Student: The target is a 2Fe-2S ferredoxin-type domain-containing protein from Paenibacillus: MVDYRVTLLPSNQIFEVSPRELVLDAAVRQGIEIPYSCRNGTCRTCLFQVQEGTVIQEDAELCMLSQQEISMGRRLICMSTLKSDAILEKVSPRKIRP

The starting design is a 92-residue minibinder: HRELRRAVRRAIRLNAYYYHPYYYEDEEVSEEEYQEANRLMMELVRLSRNSPRAIVRQMKRAIDLYIEAQEDPEAQAELEQAEEDLVRLILQ

Computed backbone of the complex, before any changes:
Amino acid sequence: MVDYRVTLLPSNQIFEVSPRELVLDAAVRQGIEIPYSCRNGTCRTCLFQVQEGTVIQEDAELCMLSQQEISMGRRLICMSTLKSDAILEKVSPRKIRP
Amino acid sequence: HRELRRAVRRAIRLNAYYYHPYYYEDEEVSEEEYQEANRLMMELVRLSRNSPRAIVRQMKRAIDLYIEAQEDPEAQAELEQAEEDLVRLILQ
């Protein structure tokens, strides 16, 4: 069983995510501080930018995330799984305005 | 009905701001509006007996129409229908 390593920016927190495990669930069980609220894709509190790695948005059409955002590498990590190690950066309100 | 319709329209408008970043790239997004958008979505889902998935699907359709209507006045009627469809869905 191979866990993937996730690095969060800017905090530099690191944790492990099992295959098929939701990224947020792994973070919570390991005591990693990540902003979240709904945990089901209804809100955008857990929005991150993928800087490196392959991150899958599960049930993307049912998450408050556009296909354009997914193509840019944005993910709602409460409904995301991994296919590799990843580096994820928290999207802030100021960065939502590119 | 009137109060719910207003909440639906505000949720559409606020989420459209963040949902299509290319469309609003010249505007600064306030932290307060960002948090309000998130709270409105959670409240609309809580008010409904329908699944969160159904609400989100209709909301995303309405957001797309809102964006389209900013550039094409003919989309306004579709947006108004989508707003009413979402109100009906929440009240079912």

Where do they meet?

Tutor: Three binder helices and a loop cover mainly the target's loops, around Ser37 to Thr45, Ala60 to Ser66, and Pro93 to Arg97, plus helical Gln68, Glu69 and Met72. All structures and binding effects here are computed, not measured.

Student: Should the binder changes Tyr19 to His, Val45 to Asn and Val56 to Phe go into affinity maturation?

Tutor: No, they are predicted to undermine binding severely. In the parent, our best design so far, Tyr19 lies against target Met64, Leu65 and Ser66, Val45 against Thr42, and Val56 against Thr42 and Leu62 to Met64. The mutant has no reliable pose, so I can't single out a cause.

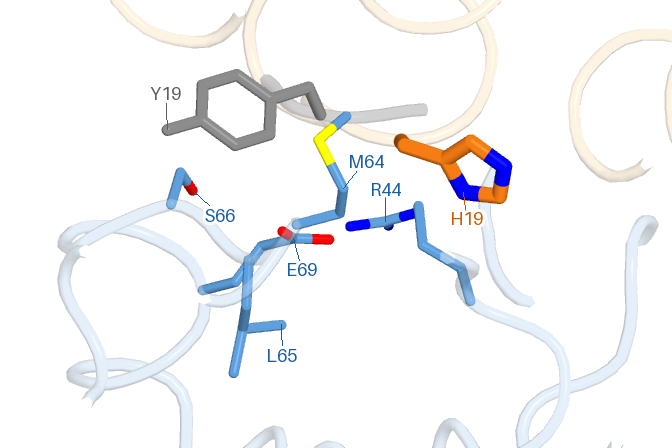
Tyr19 to His, overlaid on the parent's pose near target Met64 to Ser66, with the old side chain gray, the new orange and the target blue. In every panel, a dashed line is a polar contact in that particular model; only those that persist from model to model count as bonds in the text.

Student: Does Tyr19 to Met bind less well than the parent?

Tutor: No, it is predicted to bind better, and becomes the parent. Met19, in helix 1, keeps tyrosine's contacts, including a backbone hydrogen bond to target Ser66, and also reaches Arg44. A flexible, nonpolar chain probably fits here better than a rigid ring.

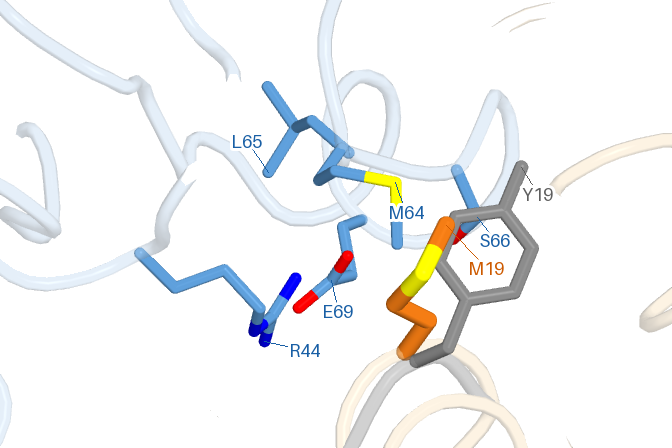
Tyr19 to Met, near target Arg44 and Met64 to Ser66.

Student: Can I order Met42 to Phe without worrying about losing binding?

Tutor: No, predicted binding drops. Met42, in helix 2, rests on target Cys38, whereas phenylalanine only grazes Ser37, and binder Met41 loses target Thr42. The ring may be too stiff to follow this loop.

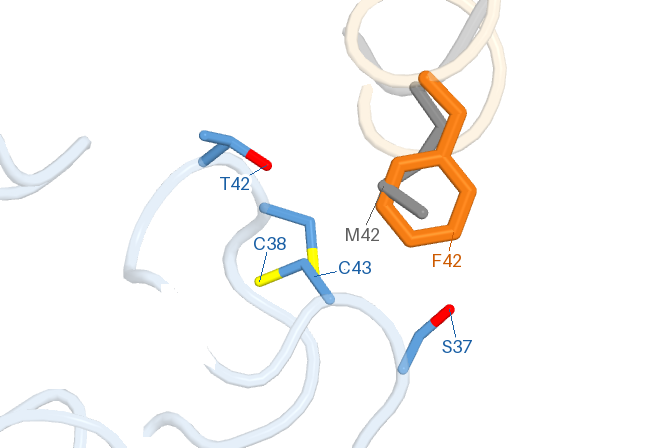
Met42 to Phe, near target Ser37 and Cys38.

Student: Would Pro21 to Leu, Val56 to Leu and Arg57 to Lys be preferred over the parent?

Tutor: No, the parent is predicted to bind far better. Its loop residue Pro21 touches target Pro98, while Val56 and Arg57 in helix 3 share target Leu62. Again no dependable pose emerges. Both mutants that enlarge Val56 fare badly, suggesting a tight space, but both carry other changes.

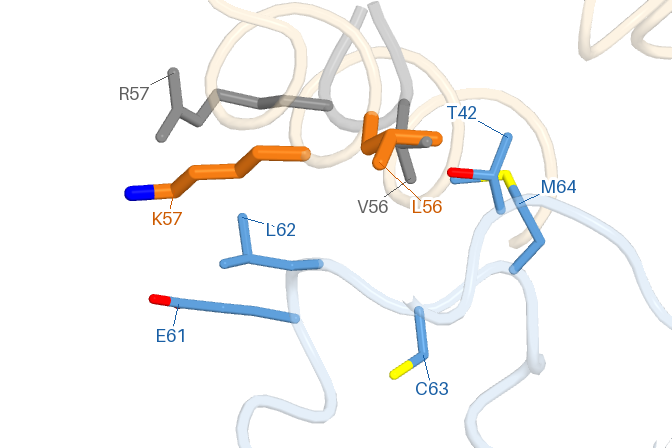
Val56 to Leu and Arg57 to Lys, near target Thr42 and Glu61 to Met64.

Student: Should Glu25 to Trp, Met41 to Asn and Pro52 to Val go into maturation?

Tutor: They're optional; predicted binding is about level, so the parent stays. Trp25 trades a backbone hydrogen bond to target Arg97 for packing against it. Asn41 swaps packing on target Thr42 and Met64 for a hydrogen bond to Thr42's backbone, and position 52 stays peripheral. Gains and losses may cancel.

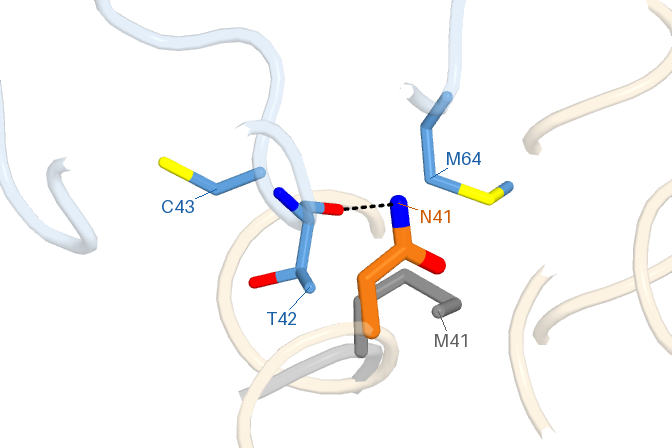
Met41 to Asn, near target Thr42 and Met64.

Student: Does the mutant with Tyr17 to Glu, Glu31 to Tyr and Lys60 to Ile bind less well?

Tutor: Yes, far less well in the prediction. Lys60, in helix 3, hydrogen-bonds to the backbone of target Ala60, Glu61, Cys63 and Leu65. Isoleucine has no amine to offer and merely touches Met64. That loss is my main suspect, although Glu17 also gives up target Arg97 and Tyr31 hardly reaches Pro93.

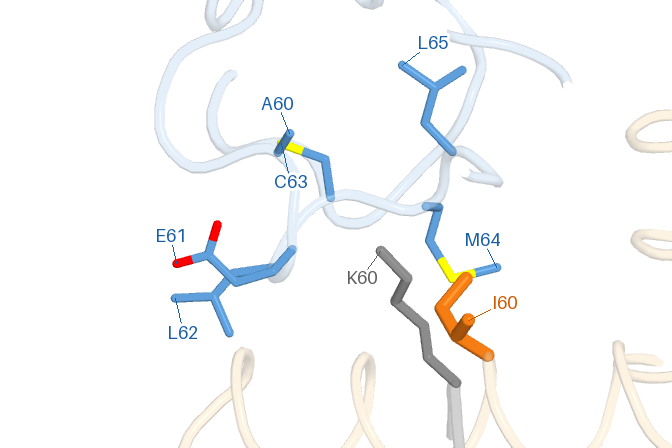
Lys60 to Ile, near target Ala60 to Leu65.

Student: Can I safely order Val45 to Tyr?

Tutor: Yes, predicted binding holds steady, though we keep valine. Tyrosine still leans on target Thr42 and adds a hydrogen bond to its backbone. Nearby, binder Asn38 loses its hold on target Cys43 and the Arg44 backbone, perhaps offsetting the gain.

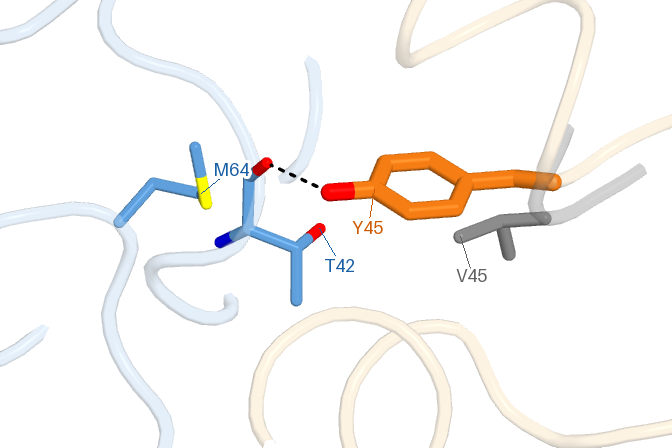
Val45 to Tyr, near target Thr42 and Met64.

Student: Would Tyr17 to Arg, Met19 to Tyr and Val29 to Glu be preferred?

Tutor: No, the parent is expected to bind better. Tyr19 lacks methionine's contacts with target Arg44 and Met64, consistent with the earlier comparison. But Arg17 also loses target Arg97, and Glu29 loses the nonpolar Pro93 and Ile96, so all three could contribute.

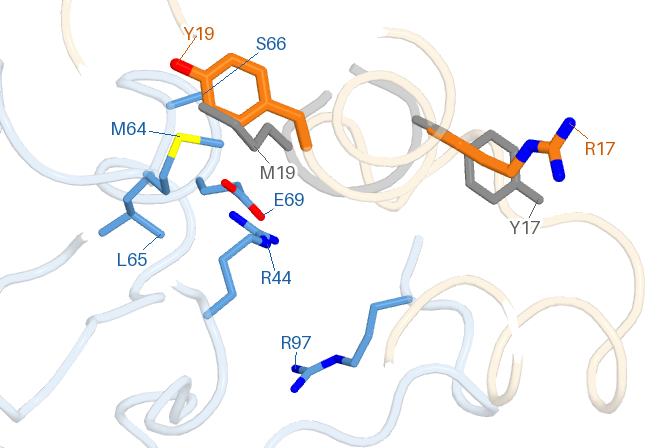
Met19 to Tyr and Tyr17 to Arg, near target Arg44, Met64 to Ser66, and Arg97.

Student: Should His20 to Phe go into maturation?

Tutor: Yes, it is predicted to boost binding and joins the parent. His20, in the loop after helix 1, only brushes target Ser66 and Gln68. Phenylalanine settles against Ser66, and binder Tyr22 gains a backbone hydrogen bond to Gln68. The larger, less polar ring may seat this loop better.

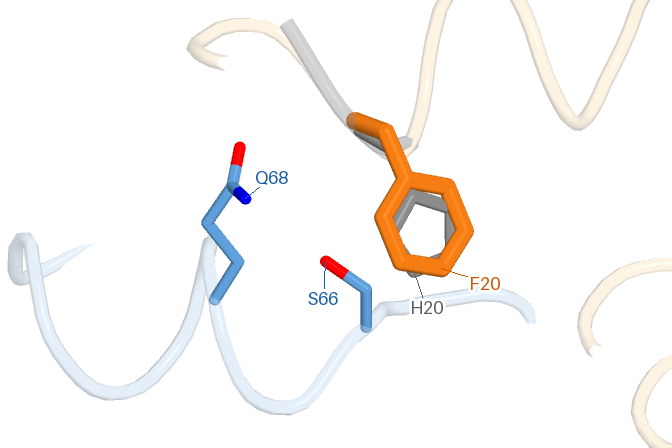
His20 to Phe, near target Ser66 and Gln68.

Student: Does His1 to Pro bind less well?

Tutor: No, about as well by prediction, and the parent stands. Neither residue at the binder's tip makes lasting contact with the target.

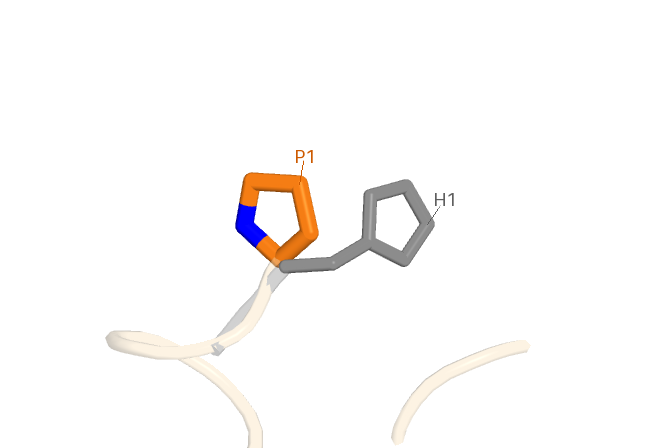
His1 to Pro, with no target residue close enough to draw.

Student: Can I order Tyr18 to Leu, Glu27 to Val and Tyr34 to Asp without losing binding?

Tutor: Yes, predicted binding improves, and all three enter the parent. Leu18 keeps a backbone hydrogen bond to target Arg44 but loses Ile96. Val27 loses Arg97, and Asp34 retains only Pro93, giving up Ile96 and a bond to Arg44's backbone. These losses don't explain the improvement. Aspartate's charge might suit nearby Arg44, but no salt bridge appears, and no change is isolated.

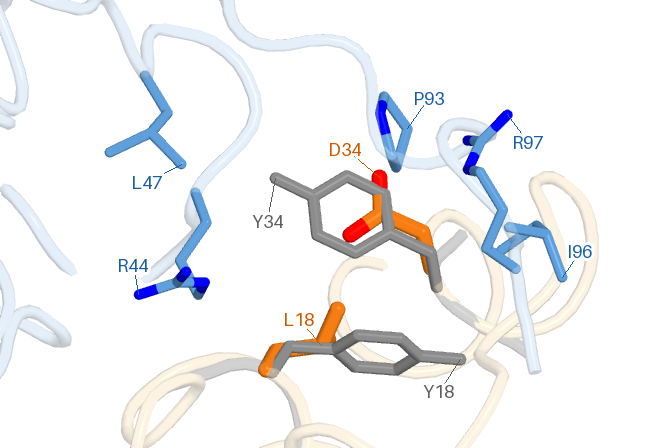
Tyr18 to Leu and Tyr34 to Asp, near target Arg44, Pro93 and Ile96.

Student: Would Glu28 to Tyr be preferred?

Tutor: No, neither is predicted to bind better, so glutamate stays. This loop position shifts from target Arg97 to Lys95 and Ile96, apparently an even exchange.

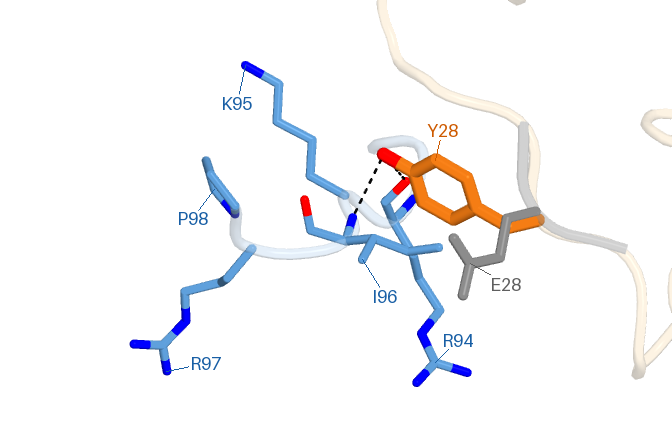
Glu28 to Tyr, near target Lys95 to Arg97.

Student: Should Glu31 to Tyr, alone, go into maturation?

Tutor: It's optional; predicted binding is essentially unaffected, and we keep the parent. Either side chain in helix 2 rests on target Pro93. That suggests Tyr17 to Glu or Lys60 to Ile drove the earlier drop, though the parent differed then.

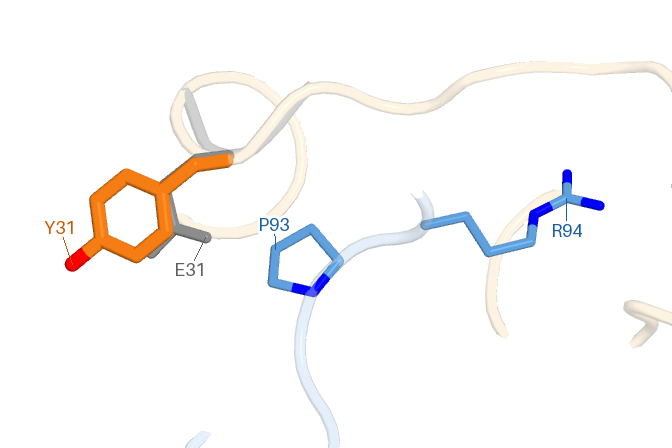
Glu31 to Tyr, near target Pro93 and Arg94.

Student: Does Asn38 to His bind less well?

Tutor: Yes, predicted binding weakens. From helix 2, Asn38 fits against target Cys43 and Arg44 and hydrogen-bonds to Thr45 and the Arg44 backbone. Histidine keeps only the Cys43 contact, probably because its ring can't match the small amide's geometry.

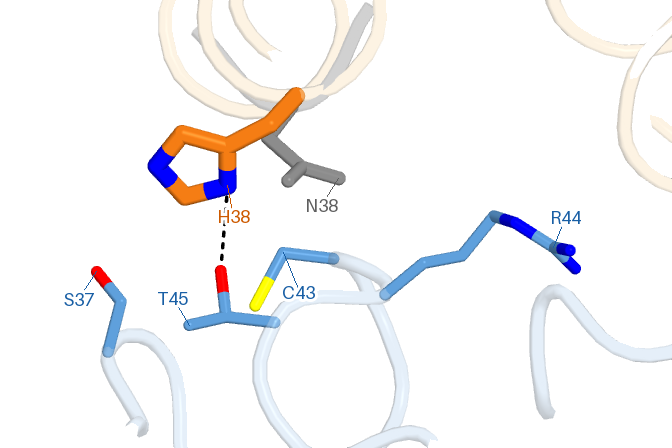
Asn38 to His, near target Cys43 to Thr45.

Student: Can I safely order Leu18 to Tyr, Met19 to Tyr and Phe20 to His?

Tutor: No, predicted binding falls sharply. These restore three starting residues. Tyr18 adds contact with target Arg44 while Tyr19 loses it. His20 exchanges packing on target Ser66 for a hydrogen bond to Gln68, and binder Tyr22 loses its own bond there. This fits the separate gains from Met19 and Phe20, but leaves Leu18's share unknown.

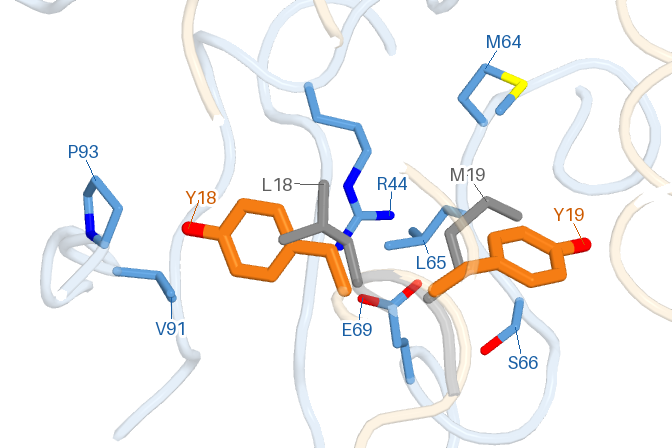
Met19 to Tyr and Leu18 to Tyr, near target Arg44 and Met64 to Ser66.

Student: Would Gln35 to Glu be preferred?

Tutor: No, predicted binding is much the same, so it isn't kept. Neither side chain at this helix 2 position engages the target steadily.

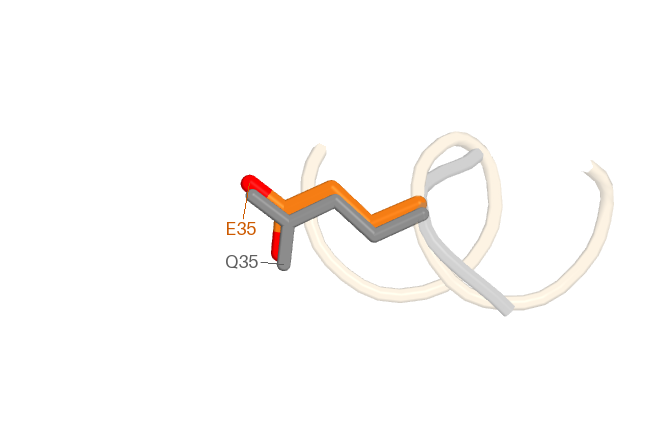
Gln35 to Glu, with no target residue close enough to draw.

Student: Which design is best overall?

Tutor: The one carrying Leu18, Met19, Phe20, Val27 and Asp34, predicted to bind far better than the start: HRELRRAVRRAIRLNAYLMFPYYYEDVEVSEEEDQEANRLMMELVRLSRNSPRAIVRQMKRAIDLYIEAQEDPEAQAELEQAEEDLVRLILQ

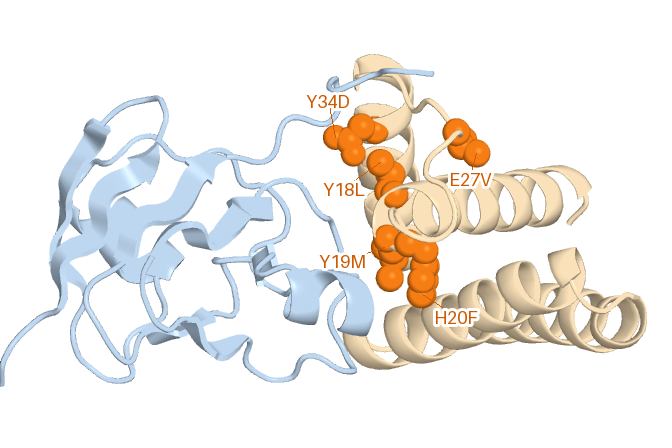
The final complex, target pale blue and binder pale orange, with changed side chains as orange spheres.

Student: So what does this target want from a binder?

Tutor: The predictions favor flexible methionine at binder position 19, spanning target Arg44 and Met64 to Ser66, and phenylalanine at 20 against Ser66. Along the target's Cys38 to Thr45 loop, they favor Met42 for packing and the small amide of Asn38 for hydrogen bonds. Lys60's bonds to the target backbone and compact Val56 beside target Leu62 look worth preserving, though both were changed only in combinations. Binder positions 1, 28, 31, 35 and 45 tolerate the replacements tried. The predictions argue against Tyr19, His20, His38 and Phe42, so the apparent lesson is to avoid rings where a flexible or small side chain already fits.